Reshaping a minibinder against the endoribonuclease L-PSP

The target is the endoribonuclease L-PSP, and the surface considered here is a mixed one. Part of it is a helix that offers leucines, an alanine, a glycine and a tyrosine, with basic side chains among them. Beside the helix lie two loops, one with an exposed arginine and backbone that can accept or donate hydrogen bonds, the other with a lysine and a phenylalanine. A binder here has to deal with grease, positive charge and bare backbone at once.

Target sequence: MSLTPLQPEGWPTPRGYSNGMMGEGRILCVGGQVGWDSEGRFPEGFVAQTRQALENIVAVLRAGGAGPEHVARLTWYVLDIAEYRACLKELGAVYREVMGKNFPAMALVQVAGLVEPEARLEIEATAIV

Starting binder sequence, 63 residues: SLTKEEAIEKAKQDLVNWAVFFEPPEKELEETLDELVERLRKAKDAEEADREFDKFLDEVLKR

Predicted complex (target, then binder):
Amino acid sequence: MSLTPLQPEGWPTPRGYSNGMMGEGRILCVGGQVGWDSEGRFPEGFVAQTRQALENIVAVLRAGGAGPEHVARLTWYVLDIAEYRACLKELGAVYREVMGKNFPAMALVQVAGLVEPEARLEIEATAIV
Amino acid sequence: SLTKEEAIEKAKQDLVNWAVFFEPPEKELEETLDELVERLRKAKDAEEADREFDKFLDEVLKR
Repeated sequence: MSLTPLQPEGWPTPRGYSNGMMGEGRILCVGGQVGWDSEGRFPEGFVAQTRQALENIVAVLRAGGAGPEHVARLTWYVLDIAEYRACLKELGAVYREVMGKNFPAMALVQVAGLVEPEARLEIEATAIV
Repeated sequence: SLTKEEAIEKAKQDLVNWAVFFEPPEKELEETLDELVERLRKAKDAEEADREFDKFLDEVLKR
């Protein structure tokens, strides 16, 4: 029913993610979401695309009867880590509004390219419902 | 439901997560955590403490 954060004994406390998430239920996989709207249009800027990508993830979760609290894992694929680091406070506000207080297992990595030419990032999620 | 003391402890743990967005990773959070606890101790119950945490979080994300 609920997810359990996992933390090996003696490991440093993570900030903004969990080292693992465990749960029992059905697996709900959200395919990678870029920051486009329902008509395929991209807002300007990394923060605006992040908001839209997270909102798209939540929309897919809702279609499966789930919400941000069910997400066990997020993986962030970004073109430029400097963009991410430059707007952390703005991203914090966006994350809070869309994901709430949920910090699942996460990775964020820089990639050489994304399939959608206008995308600055892509996020995929796995949830347990 | 949570007691007030449980709500304060949860808020401290939540703030550590949110620090990724407002604090350099090497900087100690001790002062910010003390500010939070002092503020939340003034709340009358767990529900008020939770609302005060949300306000506190808004403030630190704007600093």

On the target, the helix runs through Leu88, Lys89, Leu91, Gly92, Ala93, Tyr95 and Arg96. The first loop spans Thr13 to Ser18 and includes Arg15; the second includes Gly100, Lys101 and Phe103. The binder has three helices. Helix 1 includes positions 14 to 21, a short loop follows, and helix 3 includes positions 50 to 61.

All structures and outcomes here are computed, not measured: each change in binding is a structure prediction model's own judgement of the interface. Each variant starts from the template, the best design so far, and replaces it only if predicted to bind better. For the starting template, the model gives no dependable placement on the target, so its contacts cannot be named.

Variant 1. F21R replaces an aromatic side chain on the binder's helix 1 with a long, positively charged one. What Phe21 touches is unknown, because the template's placement is uncertain. The predicted binding verdict for F21R is worsened, and the template stays. The new placement is no clearer, so contacts cannot explain the result. One plausible inference is that a positive charge suits a surface rich in arginine and lysine poorly.

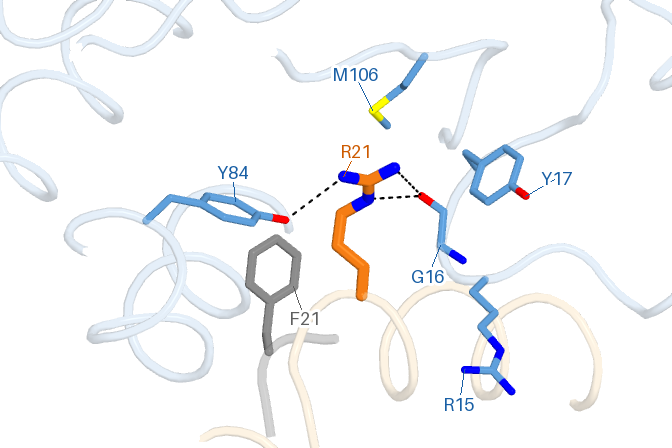
Close-up of F21R, with the old side chain in gray, the new one in orange and the target's Arg15, Gly16, Tyr17, Tyr84 and Met106 in blue, the old binder being laid onto the new pose. Each close-up shows one of several predicted models, with close polar atoms joined by dashes; the text counts only contacts that most of the models share.

Variant 2. A19S and L57Y come together. The first puts a small hydroxyl on helix 1; the second turns a greasy helix 3 residue into an aromatic one with a hydroxyl. Neither old residue has a contact that can be trusted. Introducing A19S + L57Y into the binder is predicted to keep its affinity for the target about the same, so neither is carried forward. The placement remains unclear, and the two effects cannot be separated.

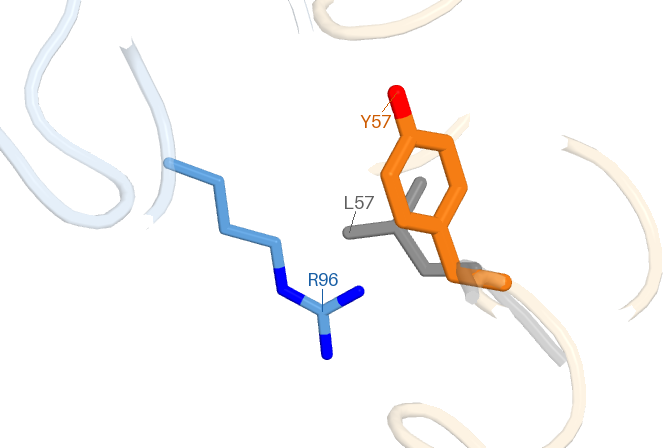
Close-up of L57Y, with the target's Arg96 drawn.

Variant 3. F21V returns to position 21 on helix 1, this time with a smaller, branched, nonpolar side chain. The old phenylalanine's contacts are still unresolved. The F21V variant shows poorer predicted binding, and the template keeps Phe21. No reliable contacts emerge for Val21 either. Since valine is nonpolar, charge cannot be the whole story here; lost size and aromaticity may matter.

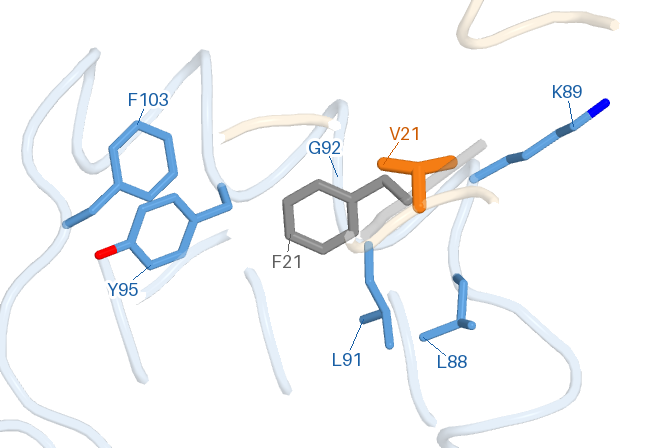
Close-up of F21V, with the target's Leu88, Lys89, Leu91, Gly92, Tyr95 and Phe103 drawn.

Variant 4. L61I swaps one greasy side chain for another of equal size but different branching, near the end of helix 3. Leu61 has no dependable contacts in this template. Once L61I is made, the binder is predicted to grip the target about as tightly as the template does, so Leu61 stays. The new placement is equally unclear. The level result fits how alike the two residues are.

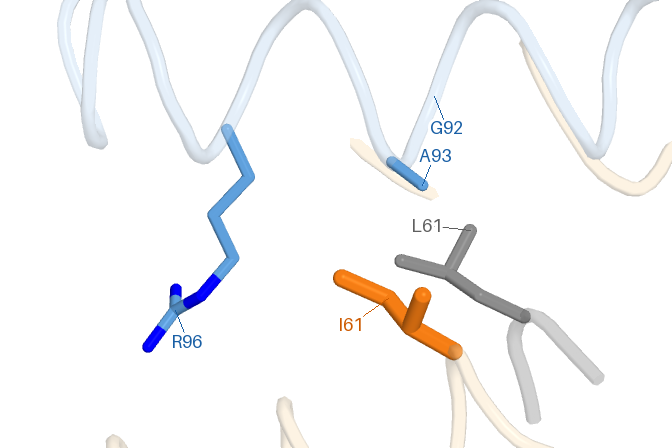
Close-up of L61I, with the target's Gly92, Ala93 and Arg96 drawn.

Variant 5. W18F + V20A trims two nonpolar residues on helix 1, a large aromatic to a smaller one and a valine to an alanine. Neither old residue has a contact that can be named. With both replacements, the predicted hold of the binder on the target tightens greatly, and this variant becomes the template. The model now places the binder clearly: Phe18 lies against the target's Arg96, Lys101 and Phe103, and Ala20 against Arg15. Less bulk may let helix 1 sit closer, though the pair does not show which replacement matters more.

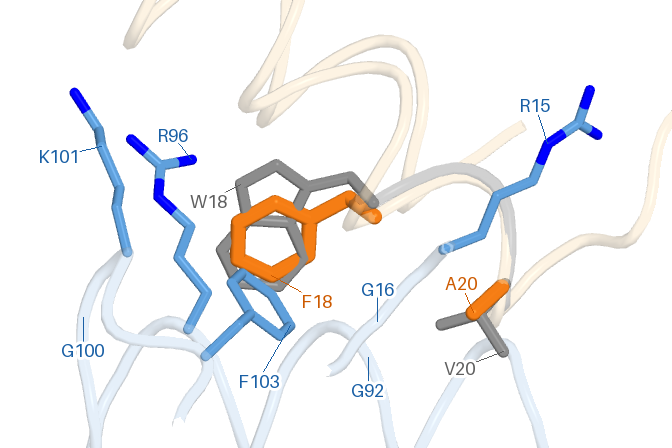
Close-up of W18F and V20A, with the target's Arg15, Gly16, Gly92, Arg96, Gly100, Lys101 and Phe103 drawn.

Variant 6. P25T replaces a rigid proline with a small polar residue in the loop after helix 1. Pro25 has no lasting contact with the target. Predicted affinity following P25T, with the template as reference, increases, and Thr25 is carried forward. Thr25 does not settle against the target either, so the contacts leave this gain unexplained.

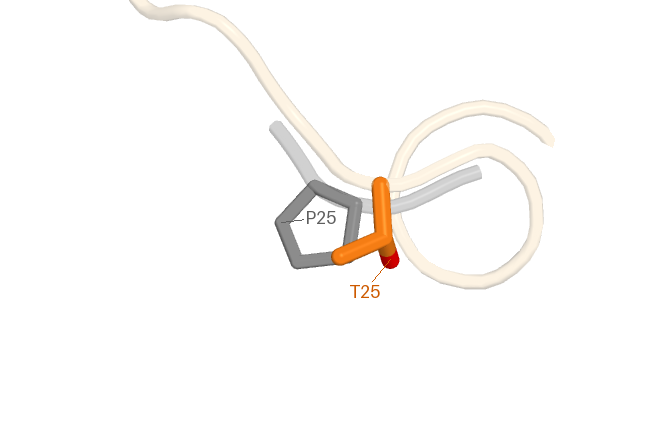
Close-up of P25T, with no target residue near enough to be drawn.

Variant 7. D14G + F21W changes two helix 1 positions. In the template, Asp14 sits against the target's Lys101. Phe21 lies among Leu88, Leu91, Gly92, Tyr95 and Phe103, while its backbone hydrogen-bonds with the backbone of Lys89. The predicted verdict is worsened, by a large margin, and the template stays. Gly14 no longer reaches the target. Trp21 keeps the backbone bond and most of its neighbors but leaves Phe103. Losing an acidic side chain beside a lysine may contribute, but the two replacements cannot be told apart.

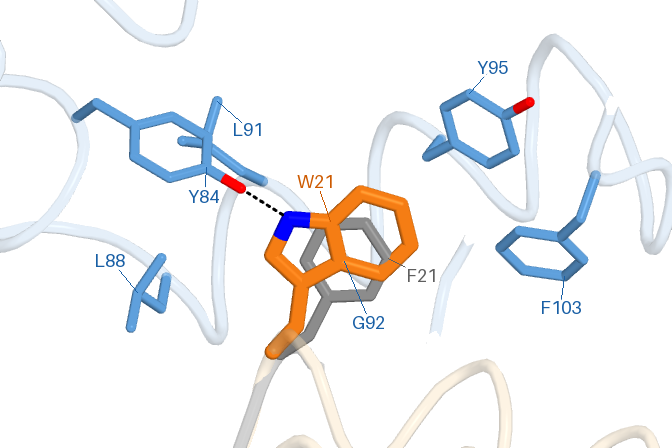
Close-up of F21W, with the target's Tyr84, Leu88, Leu91, Gly92, Tyr95 and Phe103 drawn.

Variant 8. F21M + E26Q puts a flexible, nonaromatic side chain at position 21 and removes the charge from Glu26 on helix 2. Phe21 fills the greasy patch just described, and Glu26 forms a salt bridge with the target's Arg15. Introducing the pair is predicted to lower affinity for the target greatly, so neither is kept. Met21 retains the backbone bond to Lys89 but touches only Gly92 with its side chain. Gln26 has only a marginal contact with Arg15, and the binder's Glu23 loses a salt bridge with Arg85. A neutral glutamine cannot form a salt bridge, which may be part of the cost.

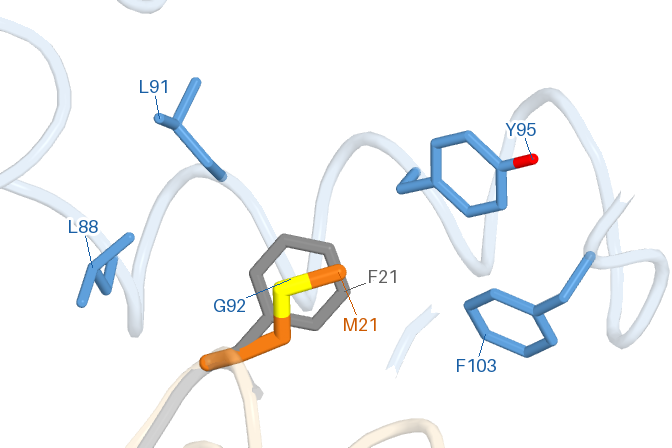
Close-up of F21M, with the target's Leu88, Leu91, Gly92, Tyr95 and Phe103 drawn.

Variant 9. D14G + F21L again removes the acid that lies by Lys101, now with leucine in place of the aromatic at 21. The old contacts are those of the unchanged template. The variant shows far poorer predicted binding and is not adopted. Gly14 loses its contact, and Leu21 touches only Gly92 and Ala93, without the backbone bond to Lys89. Asn17's backbone bond to Gly16, Ala20's contact with Arg15 and Phe22's with Lys89 also vanish, while the Gln13 side chain gains a hydrogen bond to the backbone of Pro14. Leucine's smaller, nonaromatic side chain may anchor this patch less well, but the D14G change is mixed in.

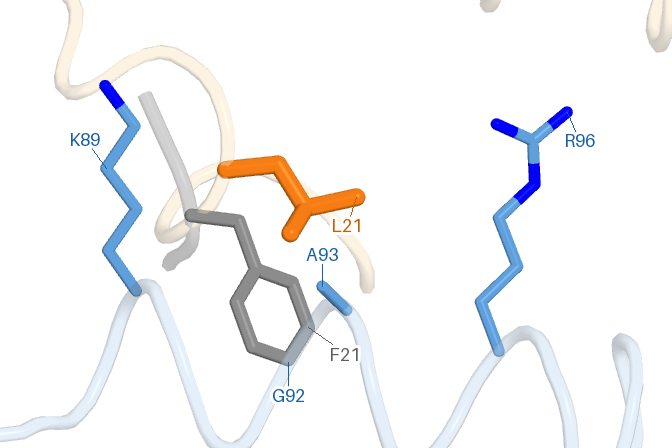
Close-up of F21L, with the target's Lys89, Gly92, Ala93 and Arg96 drawn and the old binder laid onto the new pose.

Variant 10. N17Q + L57Y lengthens an amide side chain on helix 1 and brings tyrosine back to position 57 on helix 3. Asn17 hydrogen-bonds to Gly16 through both backbone and side chain, and lies against Gly16 and Phe103. Leu57 rests on Arg96. Once both are made, the binder is predicted to grip the target more tightly than the template does, and both are carried forward. Gln17 keeps the backbone bond, and its side chain now bonds to the backbone of both Gly16 and Tyr17. Tyr57 bonds to the backbone of Gly92 and lies against Gly92 and Arg96. Leu61 gains Lys89 and Ala93, while Phe21 leaves Phe103 and Asp54 loses a backbone bond to Arg96. The added polar bonds may explain the gain, but credit is shared.

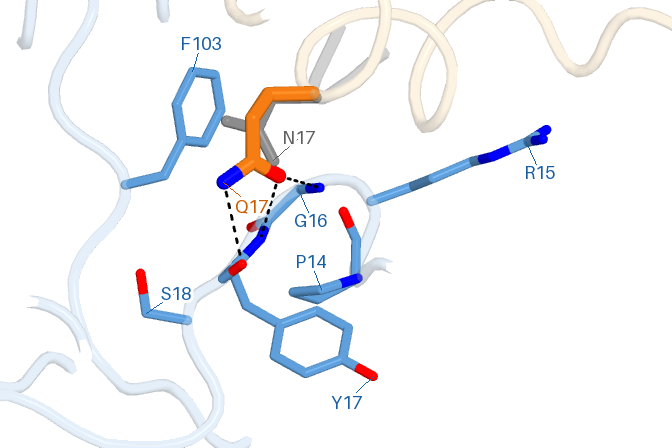
Close-up of N17Q, with the target's Pro14, Arg15, Gly16, Tyr17, Ser18 and Phe103 drawn.

Variant 11. F18Y adds a single hydroxyl to the helix 1 aromatic that lies against Arg96, Lys101 and Phe103. With F18Y, the predicted hold of the binder on the target loosens greatly, and Phe18 stays. Tyr18 keeps all those neighbors and even gains a side-chain hydrogen bond to the backbone of Gly100. The contacts therefore do not explain the loss; an extra bond is no guarantee of a better predicted interface.

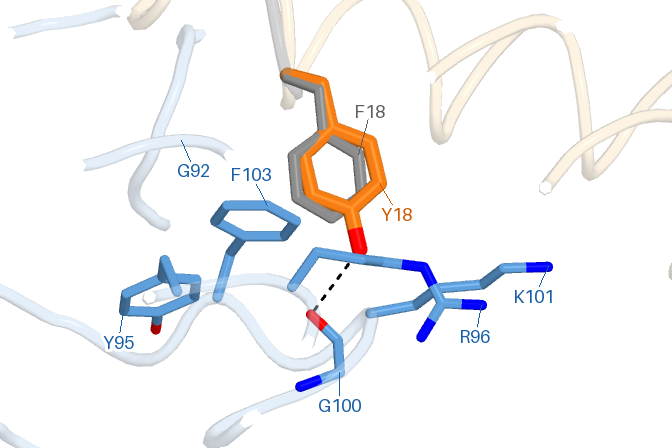
Close-up of F18Y, with the target's Gly92, Tyr95, Arg96, Gly100, Lys101 and Phe103 drawn.

Variant 12. L2M exchanges one nonpolar side chain for another near the start of the binder, where Leu2 has no lasting contact with the target. Predicted affinity, with the template as reference, is maintained, and Leu2 stays. Met2 makes no steady contact either, which fits a mild change away from the interface.

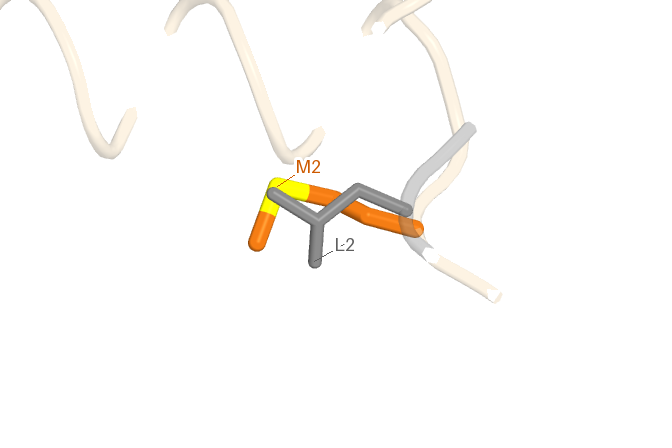
Close-up of L2M, with no target residue near enough to be drawn.

Variant 13. D50W replaces a small acid on helix 3 with a large, neutral aromatic. Asp50 forms a salt bridge with the target's Lys101. The predicted verdict is worsened, again by a large margin, and Asp50 stays. Trp50 only grazes Lys101. Phe21 regains Phe103, but Tyr57 loses both its hydrogen bond to the Gly92 backbone and its packing there. Tryptophan cannot supply the negative charge that pairs with lysine, a likely reason for the drop.

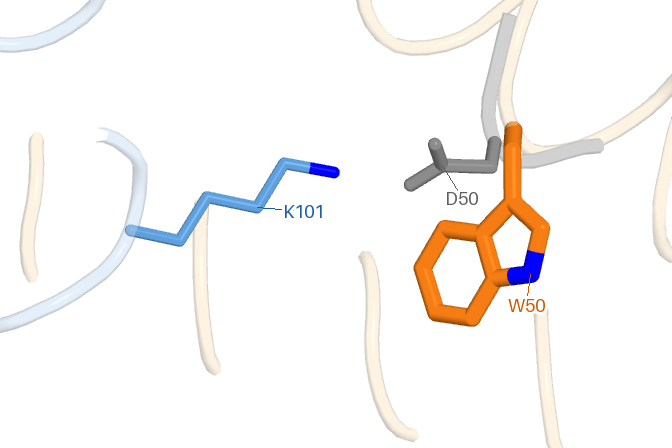
Close-up of D50W, with the target's Lys101 drawn.

Variant 14. A20N + L29W places a polar amide on helix 1 and a bulky aromatic on helix 2. Ala20 lies against Arg15, which Leu29 meets only marginally. Introducing the pair is predicted to lower affinity greatly, and the template stays. Asn20 touches Arg15 and Gly16 and hydrogen-bonds to Tyr84; Trp29 adds little. Ala19 gains Arg15 and Phe21 gains Phe103, yet Glu26 loses its salt bridge with Arg15. That lost charge pairing may outweigh the gains, whichever replacement causes it.

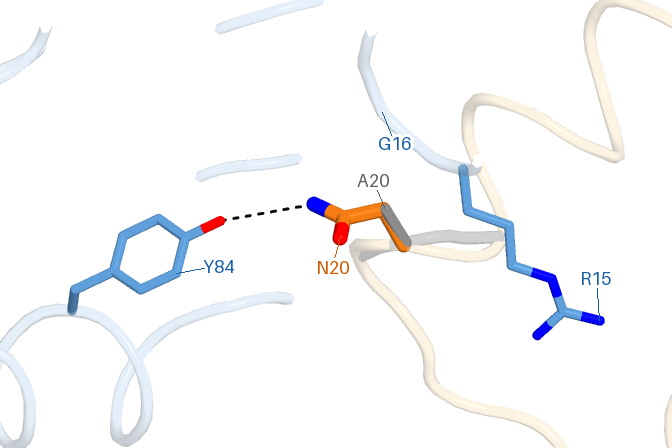
Close-up of A20N, with the target's Arg15, Gly16 and Tyr84 drawn.

Variant 15. Q17E + L61E introduces two negative charges. Gln17 bonds to the backbone of Gly16 and Tyr17 and lies by Phe103; Leu61 rests on Lys89 and Ala93. The variant shows far poorer predicted binding and is set aside. Glu17 keeps the contacts of Gln17. Glu61 gains a salt bridge with Arg96 and keeps Ala93 but leaves Lys89. Phe21 gains Phe103, while Tyr57 loses its bond and packing at Gly92. That loss may contribute, though the pair hides its source.

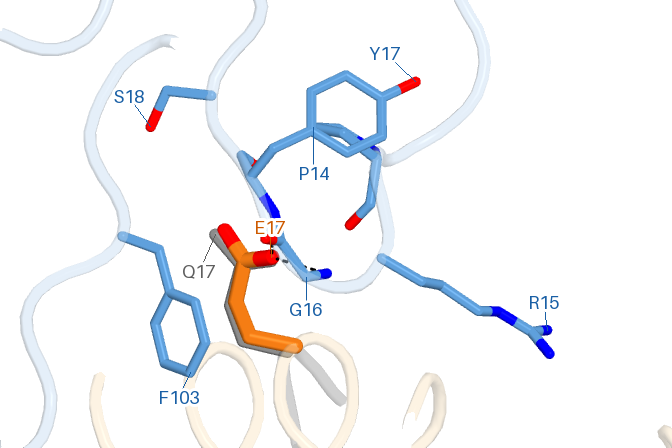
Close-up of Q17E, with the target's Pro14, Arg15, Gly16, Tyr17, Ser18 and Phe103 drawn.

Variant 16. D14H + P24I replaces the acid beside Lys101 with histidine and a loop proline, only marginally near Arg15, with isoleucine. Once both are made, the binder is predicted to grip the target far more loosely than the template does, so neither is kept. The model no longer places the binder dependably, leaving no new contacts to compare. Losing the acid near Lys101 may matter, but P24I could also be responsible.

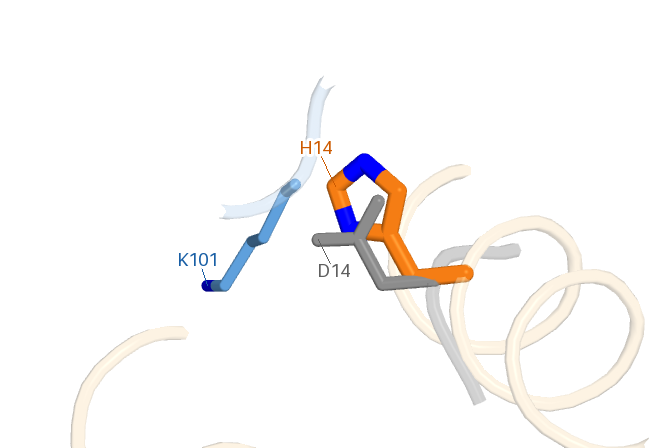
Close-up of D14H, with the target's Lys101 drawn.

Variant 17. E23V + E26N removes two acids, one in the loop against Leu88 and one on helix 2 paired with Arg15. With both, the predicted hold on the target loosens greatly, and the template stays. Val23 barely meets Leu88, and Asn26 exchanges the salt bridge for a hydrogen bond to Arg15. A neutral partner probably holds an arginine less well, though E23V may share the blame.

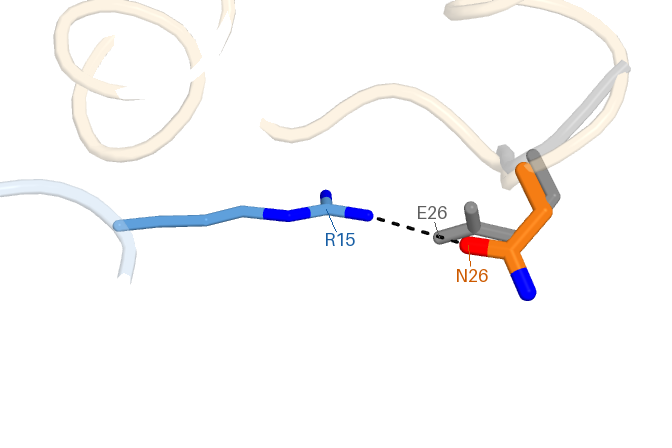
Close-up of E26N, with the target's Arg15 drawn.

The best design overall is variant 10, which carries N17Q, W18F, V20A, P25T and L57Y. It is predicted to bind far better than the start, and its modelled placement is clear.

Final binder sequence: SLTKEEAIEKAKQDLVQFAAFFEPTEKELEETLDELVERLRKAKDAEEADREFDKFYDEVLKR

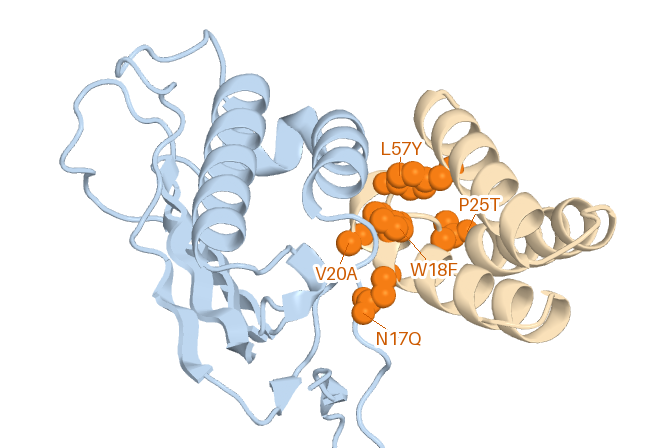
The whole final complex, with the target in pale blue, the binder in pale orange and the side chains that differ from the start as orange spheres.

What this target wants from a binder, as far as the predictions favor anything, is a greasy center framed by acids. At position 21, they favor phenylalanine against the patch formed by Leu88, Leu91, Gly92 and Tyr95. Arginine and valine score worse there alone, before the placement is clear; tryptophan, methionine and leucine do so only alongside other replacements. At position 18 they favor phenylalanine: tyrosine alone is much worse, and the gain over tryptophan is shared with V20A. Alanine suits position 20 beside Arg15, though its evidence also comes from pairs.

Around that center, the basic residues call for acids. Asp50 opposite Lys101 has the clearest support, because D50W is tested alone. Glu26 opposite Arg15 and Asp14 near Lys101 look worth keeping, but their replacements always come in company, as does that of Glu23. Asp54 and Asp58 form salt bridges with Lys101 and Arg96 in the final model, and Phe53 lies against Lys101; none of these is tested.

For the exposed backbone, the predictions favor side chains that can hydrogen-bond: glutamine at 17 for Gly16 and Tyr17, and tyrosine at 57 for Gly92. They are adopted together, so their separate worth is unknown. Leucine at 61 fits beside Lys89 and Ala93; isoleucine scores level in the early, unclear placement, and glutamate fares badly in a pair.

The predictions advise against removing acids that face Arg15 or Lys101, putting positive charge at position 21, or judging a replacement by one new bond. Away from the contacts, L2M changes little, yet P25T helps without a visible reason, so distant positions still deserve testing.